Student: The target is fructokinase from Bacteroidota: MVNQQMTDELLRVASENPDGFTINVNTFQPVTHGWAVALLETQNCFGREGAMKVIDVALKKTAGIVGGWNNQGDYYFDAVLIVESESEATRLGIENEQIGIYEIHTNRYKDLLT

The starting minibinder is: SEEEEWEAFQEEMRELVLQGLEEDDEDAFEEGLNAIGEKYADQPRIARRVAFYFILLRKAQEKGVSLSELLRVILDALTN

The two are predicted to dock like this:
Amino acid sequence: MVNQQMTDELLRVASENPDGFTINVNTFQPVTHGWAVALLETQNCFGREGAMKVIDVALKKTAGIVGGWNNQGDYYFDAVLIVESESEATRLGIENEQIGIYEIHTNRYKDLLT
Amino acid sequence: SEEEEWEAFQEEMRELVLQGLEEDDEDAFEEGLNAIGEKYADQPRIARRVAFYFILLRKAQEKGVSLSELLRVILDALTN
């Protein structure tokens, strides 16, 4: 269950990390390695309402892992899957209709086909 | 049901991709993808996935990724 304290803390993390973040909302510790793949279900989630939805989805489907990113002035949240291999991330990216996947330790967005 | 339609669509996509890998004919693959899109045009979930496959096809064309390479990626997702 998503509560106000958890939502407030996620919004605080976003305000402190204008370039983006990947965290586990069960611990509020950063995820430092692996490939992040955003879930289709959380596309276009922003603001407090988006954060609440994303936390709920992440707790149910991505072990509490939430990502945030700035896209041309709009700050979005996503539930993200973390996997060890690029090939697995690519498969999941297609299944979630994502044109790219995120390599956490390099902070680099990678197009699925390159 | 919607789930039955989704599974039928997935099977048709697997068949189209396998045919595309065998024939290596981009125009034939695109024609087949368009036909699947027309068949399921009133199913929003399927229509969205077909549109995504067209996006991938266009990106592969722009980046010089071969049809075979693209289709192996798509097939892997369709079977796992």
């Amino acid at each position: 269950m998503v509560n106000q304290q958890m939502t407030d803390e996620l919004l605080r993390v976003a305000s402190e990390n204008p370039d983006g973040f990947t965290i586990n909302v069960n611990t509020f510790q950063p995820v430092t390695h692996g490939w992040a793949v955003a879930l289709l279900e959380t596309q276009n989630c922003f603001g407090r309402e988006g954060a609440m939805k994303v936390i709920d989805v992440a707790l149910k489907k991505t072990a509490g892992i939430v990502g945030g990113w700035n896209n041309q002035g709009d700050y979005y949240f996503d539930a993200v899957l973390i996997v060890e291999s690029e090939s697995e991330a690519t498969r999941l990216g297609i299944e979630n209709e994502q044109i790219g996947i995120y390599e956490i330790h390099t902070n680099r967005y990678k197009d699925l086909l390159t | 049901s919607e789930e039955e339609e989704w599974e039928a669509f997935q099977e048709e996509m697997r068949e189209l991709v396998l045919q595309g890998l065998e024939e290596d004919d981009e125009d034939a693959f695109e024609e087949g993808l368009n036909a699947i899109g027309e068949k399921y045009a009133d199913q929003p979930r399927i229509a969205r996935r077909v549109a995504f496959y067209f996006i991938l096809l266009r990106k592969a064309q722009e980046k010089g990724v071969s049809l075979s390479e693209l289709l192996r990626v798509i097939l892997d997702a369709l079977t796992n």

Tutor: All structures and binding effects here are computed, not measured, and may be mistaken.

Student: What happens when the binder takes p.Arg48Lys, p.Ala60Phe and p.Lys63Arg in helix 3?

Tutor: A large predicted loss, so the starting design remains the incumbent, the best so far. Its Arg48 forms a salt bridge with target Glu97, Ala60 grazes target Leu113, and Lys63 rests against target Thr114. The variant cannot be placed reliably, leaving its contacts unknown.

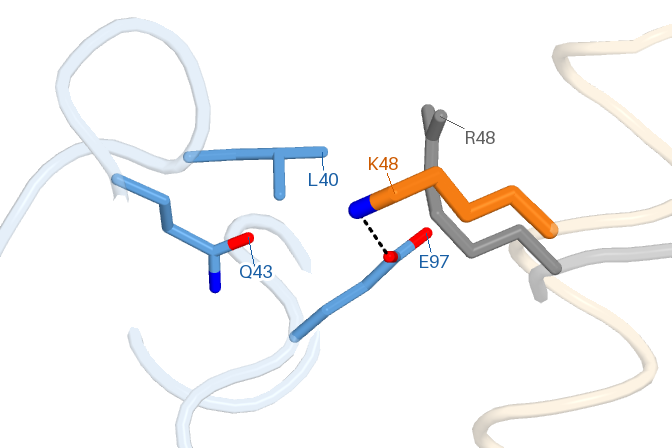
Binder p.Arg48Lys, old side chain gray and new orange, with target Leu40, Gln43 and Glu97 in blue. Each close-up shows one of several predicted models, with close polar atoms joined by dashes; the discussion ignores those that don't recur across predictions.

Student: And p.Leu56Arg and p.Lys59Glu in helix 3, with p.Ile74Tyr in helix 4?

Tutor: The predicted loss is large, with no dependable pose. Leu56 normally meets target Leu113, and Lys59 pairs with target Asp111. Adding charge to a hydrophobic contact and setting acid against acid could both hurt.

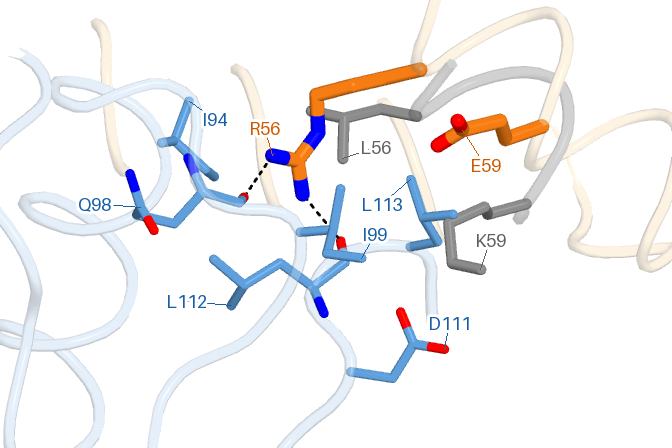
Binder p.Leu56Arg and p.Lys59Glu with target Asp111 and Leu113.

Student: What about p.Phe52Asp, p.Tyr53Gln and p.Asp76Glu?

Tutor: They bring a large predicted loss and uncertain placement. In helix 3, Phe52 lies against target Ile94, Glu97, Gln98 and Ile99, a partly greasy, partly acidic patch that probably suits aspartate poorly.

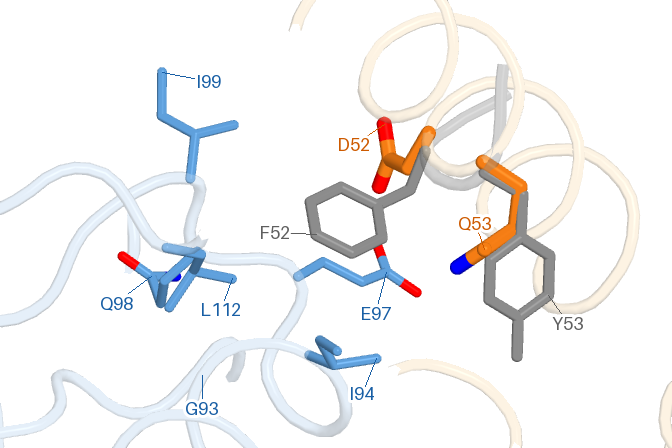
Binder p.Phe52Asp and p.Tyr53Gln, overlaid on the earlier pose, with target Ile94 and Glu97.

Student: How do p.Leu70Met, p.Asp76Tyr and p.Ala77Val fare in helix 4?

Tutor: A steep predicted loss. Position 76 trades its salt bridge with target Arg91 for contact with target Ser87, and Met70 loosens against target Leu113. Val77 reaches target Arg91 as well as Ile94, while binder Asn80 loses that arginine.

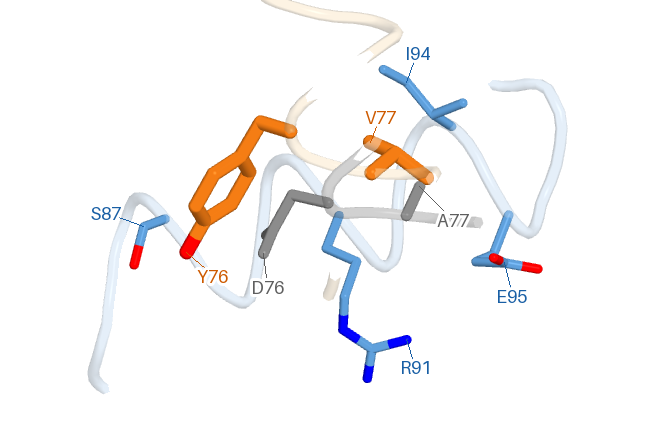
Binder p.Ala77Val and p.Asp76Tyr with target Ser87, Arg91 and Ile94.

Student: And p.Lys59Arg, with p.Asn80His at the C-terminus?

Tutor: A predicted gain makes this the incumbent. Arg59 keeps the salt bridge to target Asp111 and adds packing against target Ile99, while His80 touches target Arg91 as asparagine does. Arginine's broader tip may help, though neither mutation is tested alone.

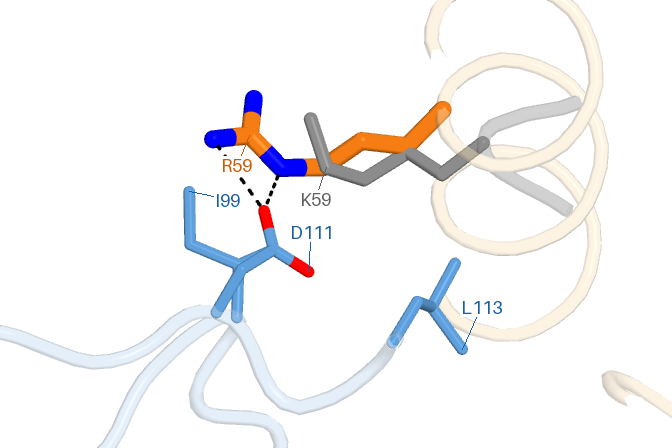
Binder p.Lys59Arg with target Ile99 and Asp111.

Student: What follows from p.Arg49Phe, p.Leu56Ile and p.Arg59Phe in helix 3?

Tutor: A large predicted loss, without a trustworthy pose. Arg49 hydrogen-bonds to the backbone of target Glu95 and pairs with target Glu97, while Arg59 pairs with target Asp111. Phenylalanine can supply neither kind of bond.

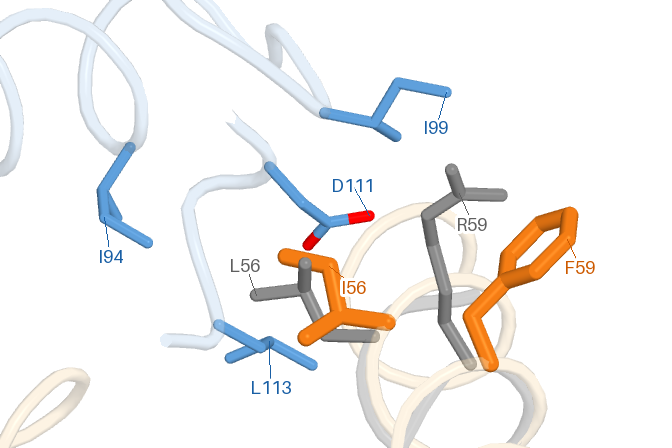
Binder p.Arg59Phe and p.Leu56Ile, overlaid on the earlier pose, with target Asp111 and Leu113.

Student: What about p.Gln10Lys, p.Phe52Tyr and p.Lys63Leu?

Tutor: Together they give a predicted gain, and all join the incumbent. Tyr52 retains the ring's packing and adds a hydrogen bond to the backbone of target Gln98, a plausible contributor. Leu63 only brushes target Asp111, Leu113 and Thr114, where lysine leans on the aspartate. Position 10, in helix 1, makes no lasting contact.

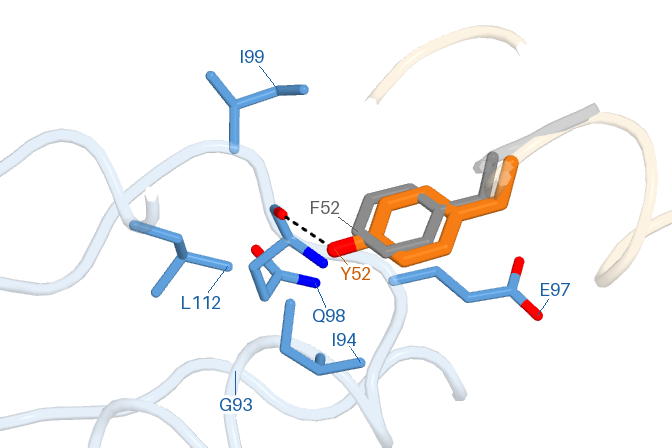
Binder p.Phe52Tyr with target Ile94, Glu97 and Gln98.

Student: And p.Leu56Pro, p.Leu63Lys and p.Ala77Tyr?

Tutor: This variant shows a large predicted loss and no settled pose. Proline may distort helix 3 where Leu56 meets target Leu113, and tyrosine may not fit where Ala77 meets target Ile94.

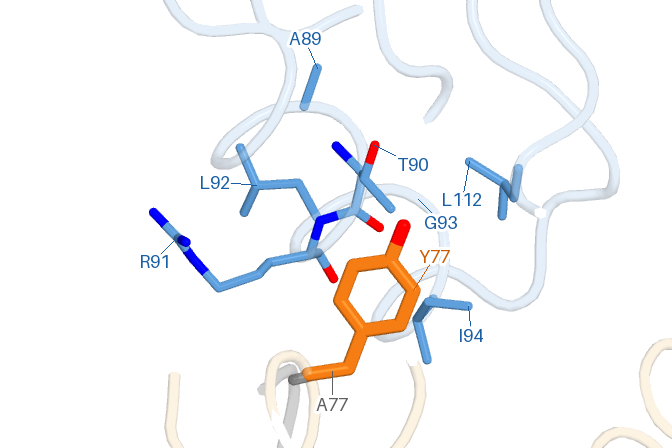
Binder p.Ala77Tyr, overlaid on the earlier pose, with target Arg91 and Ile94.

Student: How about p.Arg49Asp, p.Ile55Leu and p.Arg59Asn?

Tutor: A heavy predicted loss, with placement unresolved. Asp49 would probably repel target Glu95 and Glu97, both partners of Arg49, and neutral Asn59 cannot keep the salt bridge to target Asp111.

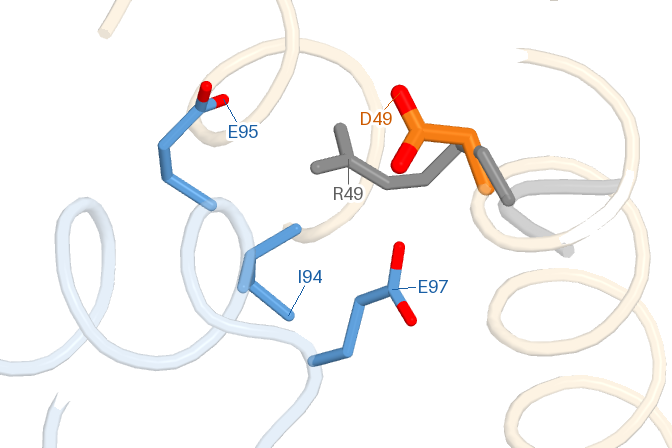
Binder p.Arg49Asp, overlaid on the earlier pose, with target Glu95 and Glu97.

Student: What do p.Arg48His, p.Arg49Tyr and p.Asp76Asn do?

Tutor: They produce a large predicted loss. No reliable complex emerges, perhaps because mostly neutral side chains replace the charged partners of target Glu97, Glu95 and Arg91.

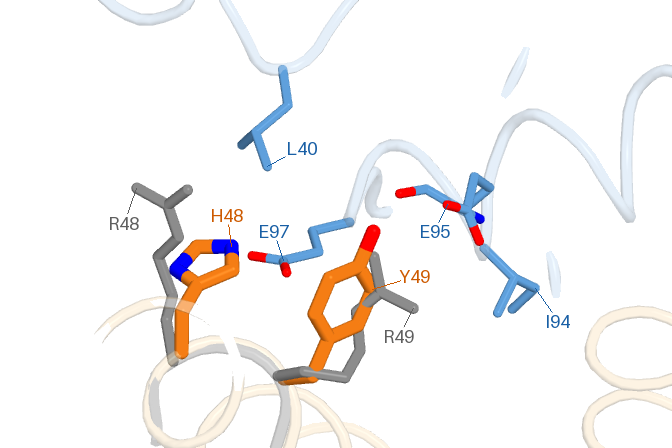
Binder p.Arg49Tyr and p.Arg48His, overlaid on the earlier pose, with target Glu95 and Glu97.

Student: And p.Gln19Arg in helix 1, with p.Ala77Val?

Tutor: The result is a large predicted loss. Position 19 has no persistent contact either way. Val77 extends beyond target Ile94 to target Arg91 and Glu95, and binder Asp76 loses its salt bridge to that arginine, suggesting crowding.

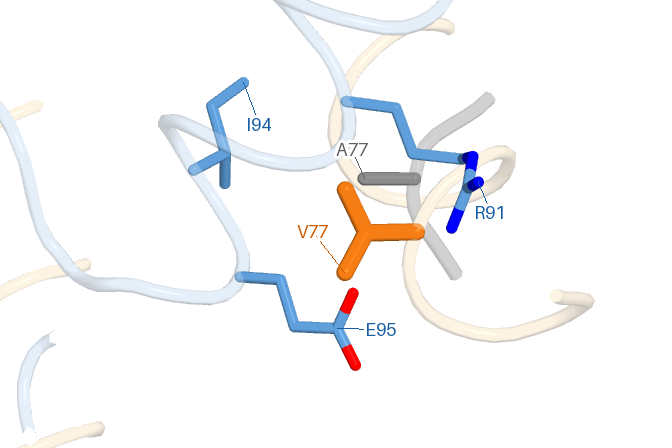
Binder p.Ala77Val with target Arg91, Ile94 and Glu95.

Student: What if p.Ala77Val comes with p.Glu2Asp instead?

Tutor: Again a large predicted loss. Position 2, in helix 1, stays off the interface, while Val77 again adds contact with target Arg91. Valine is the likely culprit, though here the Asp76 salt bridge is not lost, so breaking it cannot be the whole explanation.

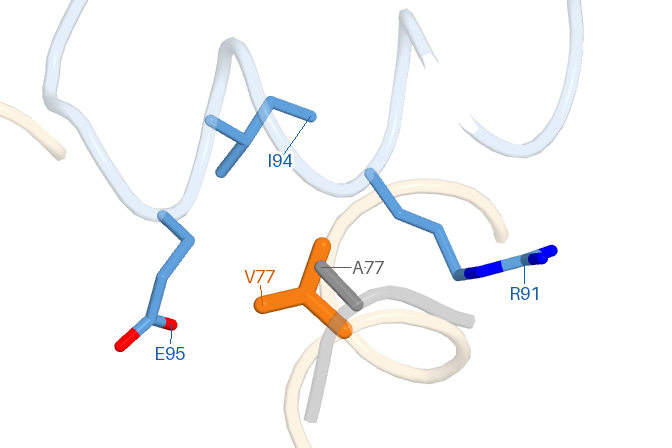
Binder p.Ala77Val beside target Arg91, Ile94 and Glu95.

Student: How do p.Leu63His, p.Asp76Arg and p.His80Gln fare?

Tutor: A large loss is predicted. Arg76 hydrogen-bonds to target Ser87 instead of pairing with target Arg91, which it may repel, and Gln80 scarcely reaches that arginine. His63 settles against target Thr114, while binder Leu70 loses its packing with target Leu113.

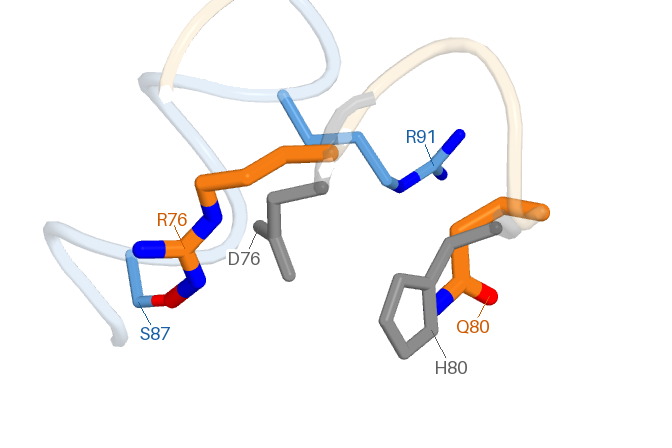
Binder p.Asp76Arg and p.His80Gln with target Ser87 and Arg91.

Student: And p.Arg59Ser, p.Leu63Phe and p.Val65Ala?

Tutor: A large predicted loss, with no credible pose. Serine lacks the charge and reach Arg59 offers target Asp111 and Ile99, and shortening loop residue Val65 may uncover target Leu113.

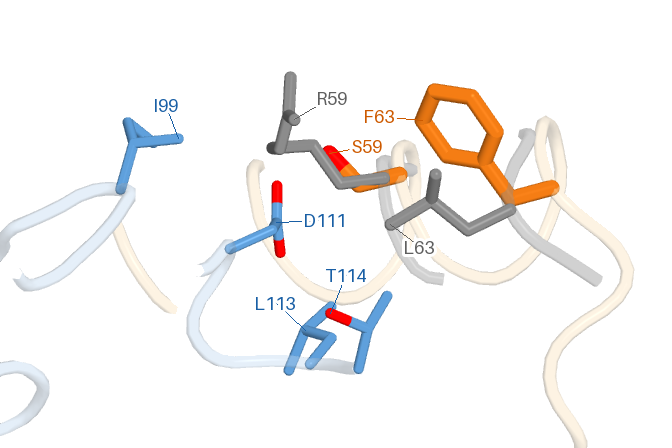
Binder p.Arg59Ser and p.Leu63Phe, overlaid on the earlier pose, with target Asp111 and Leu113.

Student: What about p.Leu56Phe with p.Ala60Tyr?

Tutor: The pair gives a large predicted loss and cannot be positioned confidently. Leu56 rests on target Leu113 and Ala60 skims it, so two aromatic rings may overfill the space.

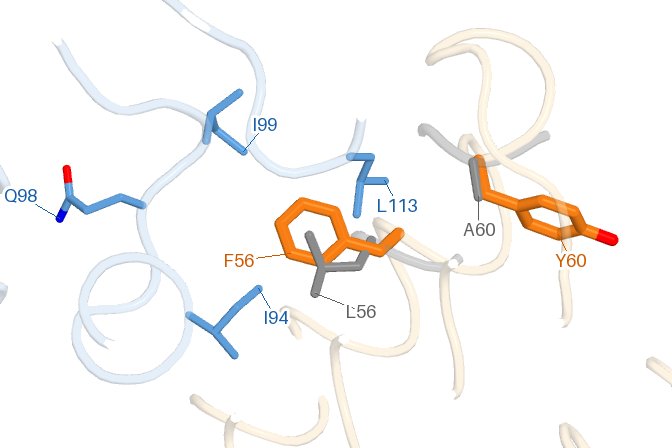
Binder p.Leu56Phe and p.Ala60Tyr, overlaid on the earlier pose, with target Ile99 and Leu113.

Student: And p.Arg48Lys, p.Ala60Val and p.Asp76Ser?

Tutor: That is a large predicted loss. Lys48 still pairs with target Glu97 and adds a hydrogen bond to target Gln43. Val60 still grazes target Leu113, where binder Leu63 gains packing and Leu70 loses it, and binder Val73 picks up target Thr90. Ser76 gives up the salt bridge to target Arg91, a plausible cost.

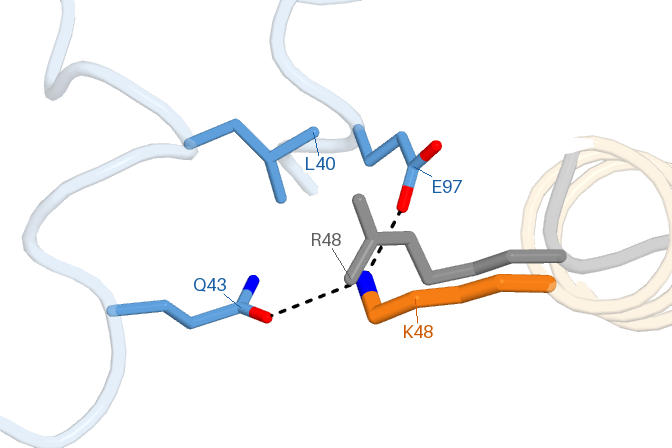
Binder p.Arg48Lys with target Gln43 and Glu97.

Student: What comes of p.Glu2Asp, p.Arg58Asp and p.Val73Leu?

Tutor: A predicted gain, and all three enter the incumbent. In helix 4, position 73 exchanges packing against target Ile94 for light touches on target Thr90, Ile94, Leu112 and Leu113. Neither position 2 nor 58, in helix 3, holds a steady contact. The contacts do not explain this gain.

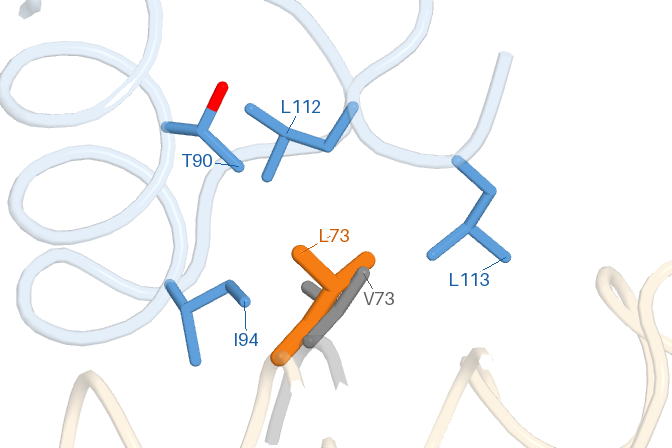
Binder p.Val73Leu with target Thr90, Ile94, Leu112 and Leu113.

Student: And p.Arg48Phe, p.Tyr52Phe and p.Asp76Asn?

Tutor: The predicted loss is large, and the pose unreliable. The variant removes the positive charge beside target Glu97, the hydroxyl available to target Gln98 and the acid paired with target Arg91. Any of these could matter.

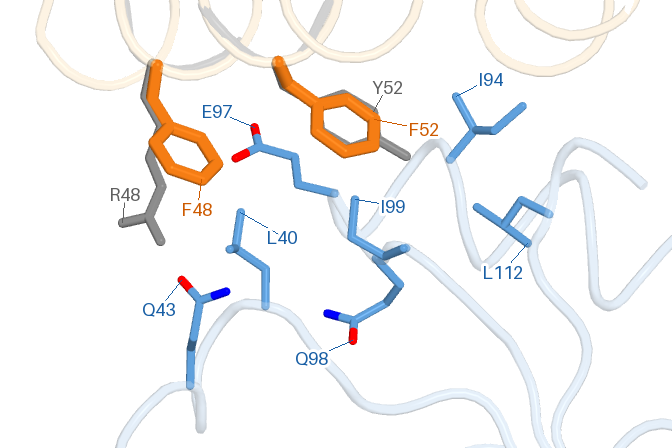
Binder p.Tyr52Phe and p.Arg48Phe, overlaid on the earlier pose, with target Glu97 and Gln98.

Student: Which design comes out best overall?

Tutor: The incumbent carrying p.Glu2Asp, p.Gln10Lys, p.Phe52Tyr, p.Arg58Asp, p.Lys59Arg, p.Lys63Leu, p.Val73Leu and p.Asn80His. It shows a large predicted gain over the start, with a confidently modelled interface. Its sequence is: SDEEEWEAFKEEMRELVLQGLEEDDEDAFEEGLNAIGEKYADQPRIARRVAYYFILLDRAQELGVSLSELLRLILDALTH

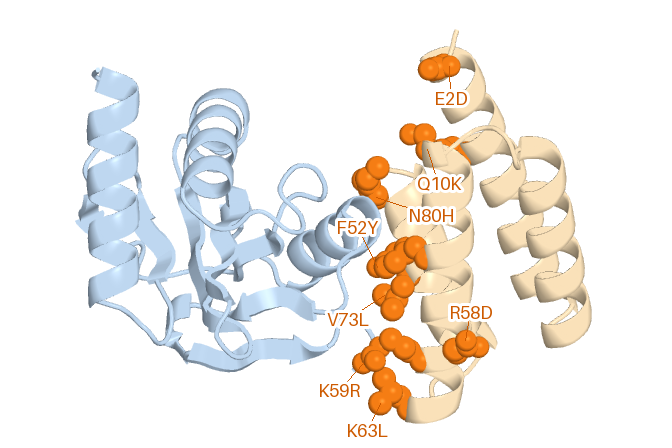
The final complex, target pale blue and binder pale orange, with side chains that differ from the start as orange spheres.

Student: So what does this target want from a binder?

Tutor: The predictions favor complementary charges around closely fitted hydrophobic contacts. On helix 3, that means Arg48 and Arg49 facing the acidic patch of target Glu95 and Glu97, and Arg59 reaching target Asp111 and Ile99. Between them, Tyr52 covers target Ile94 and hydrogen-bonds to the backbone of target Gln98. Aliphatic Leu63 and Val65 meet target Leu113. At the helix 4 end, Asp76 and His80 engage target Arg91, while small Ala77 fits against target Ile94.

The predictions disfavor variants that neutralize or reverse those charges, enlarge Ala60 or Ala77, or replace Leu56. Because the mutations always come in groups, each single-position preference remains an inference, with keeping position 77 small among the best supported.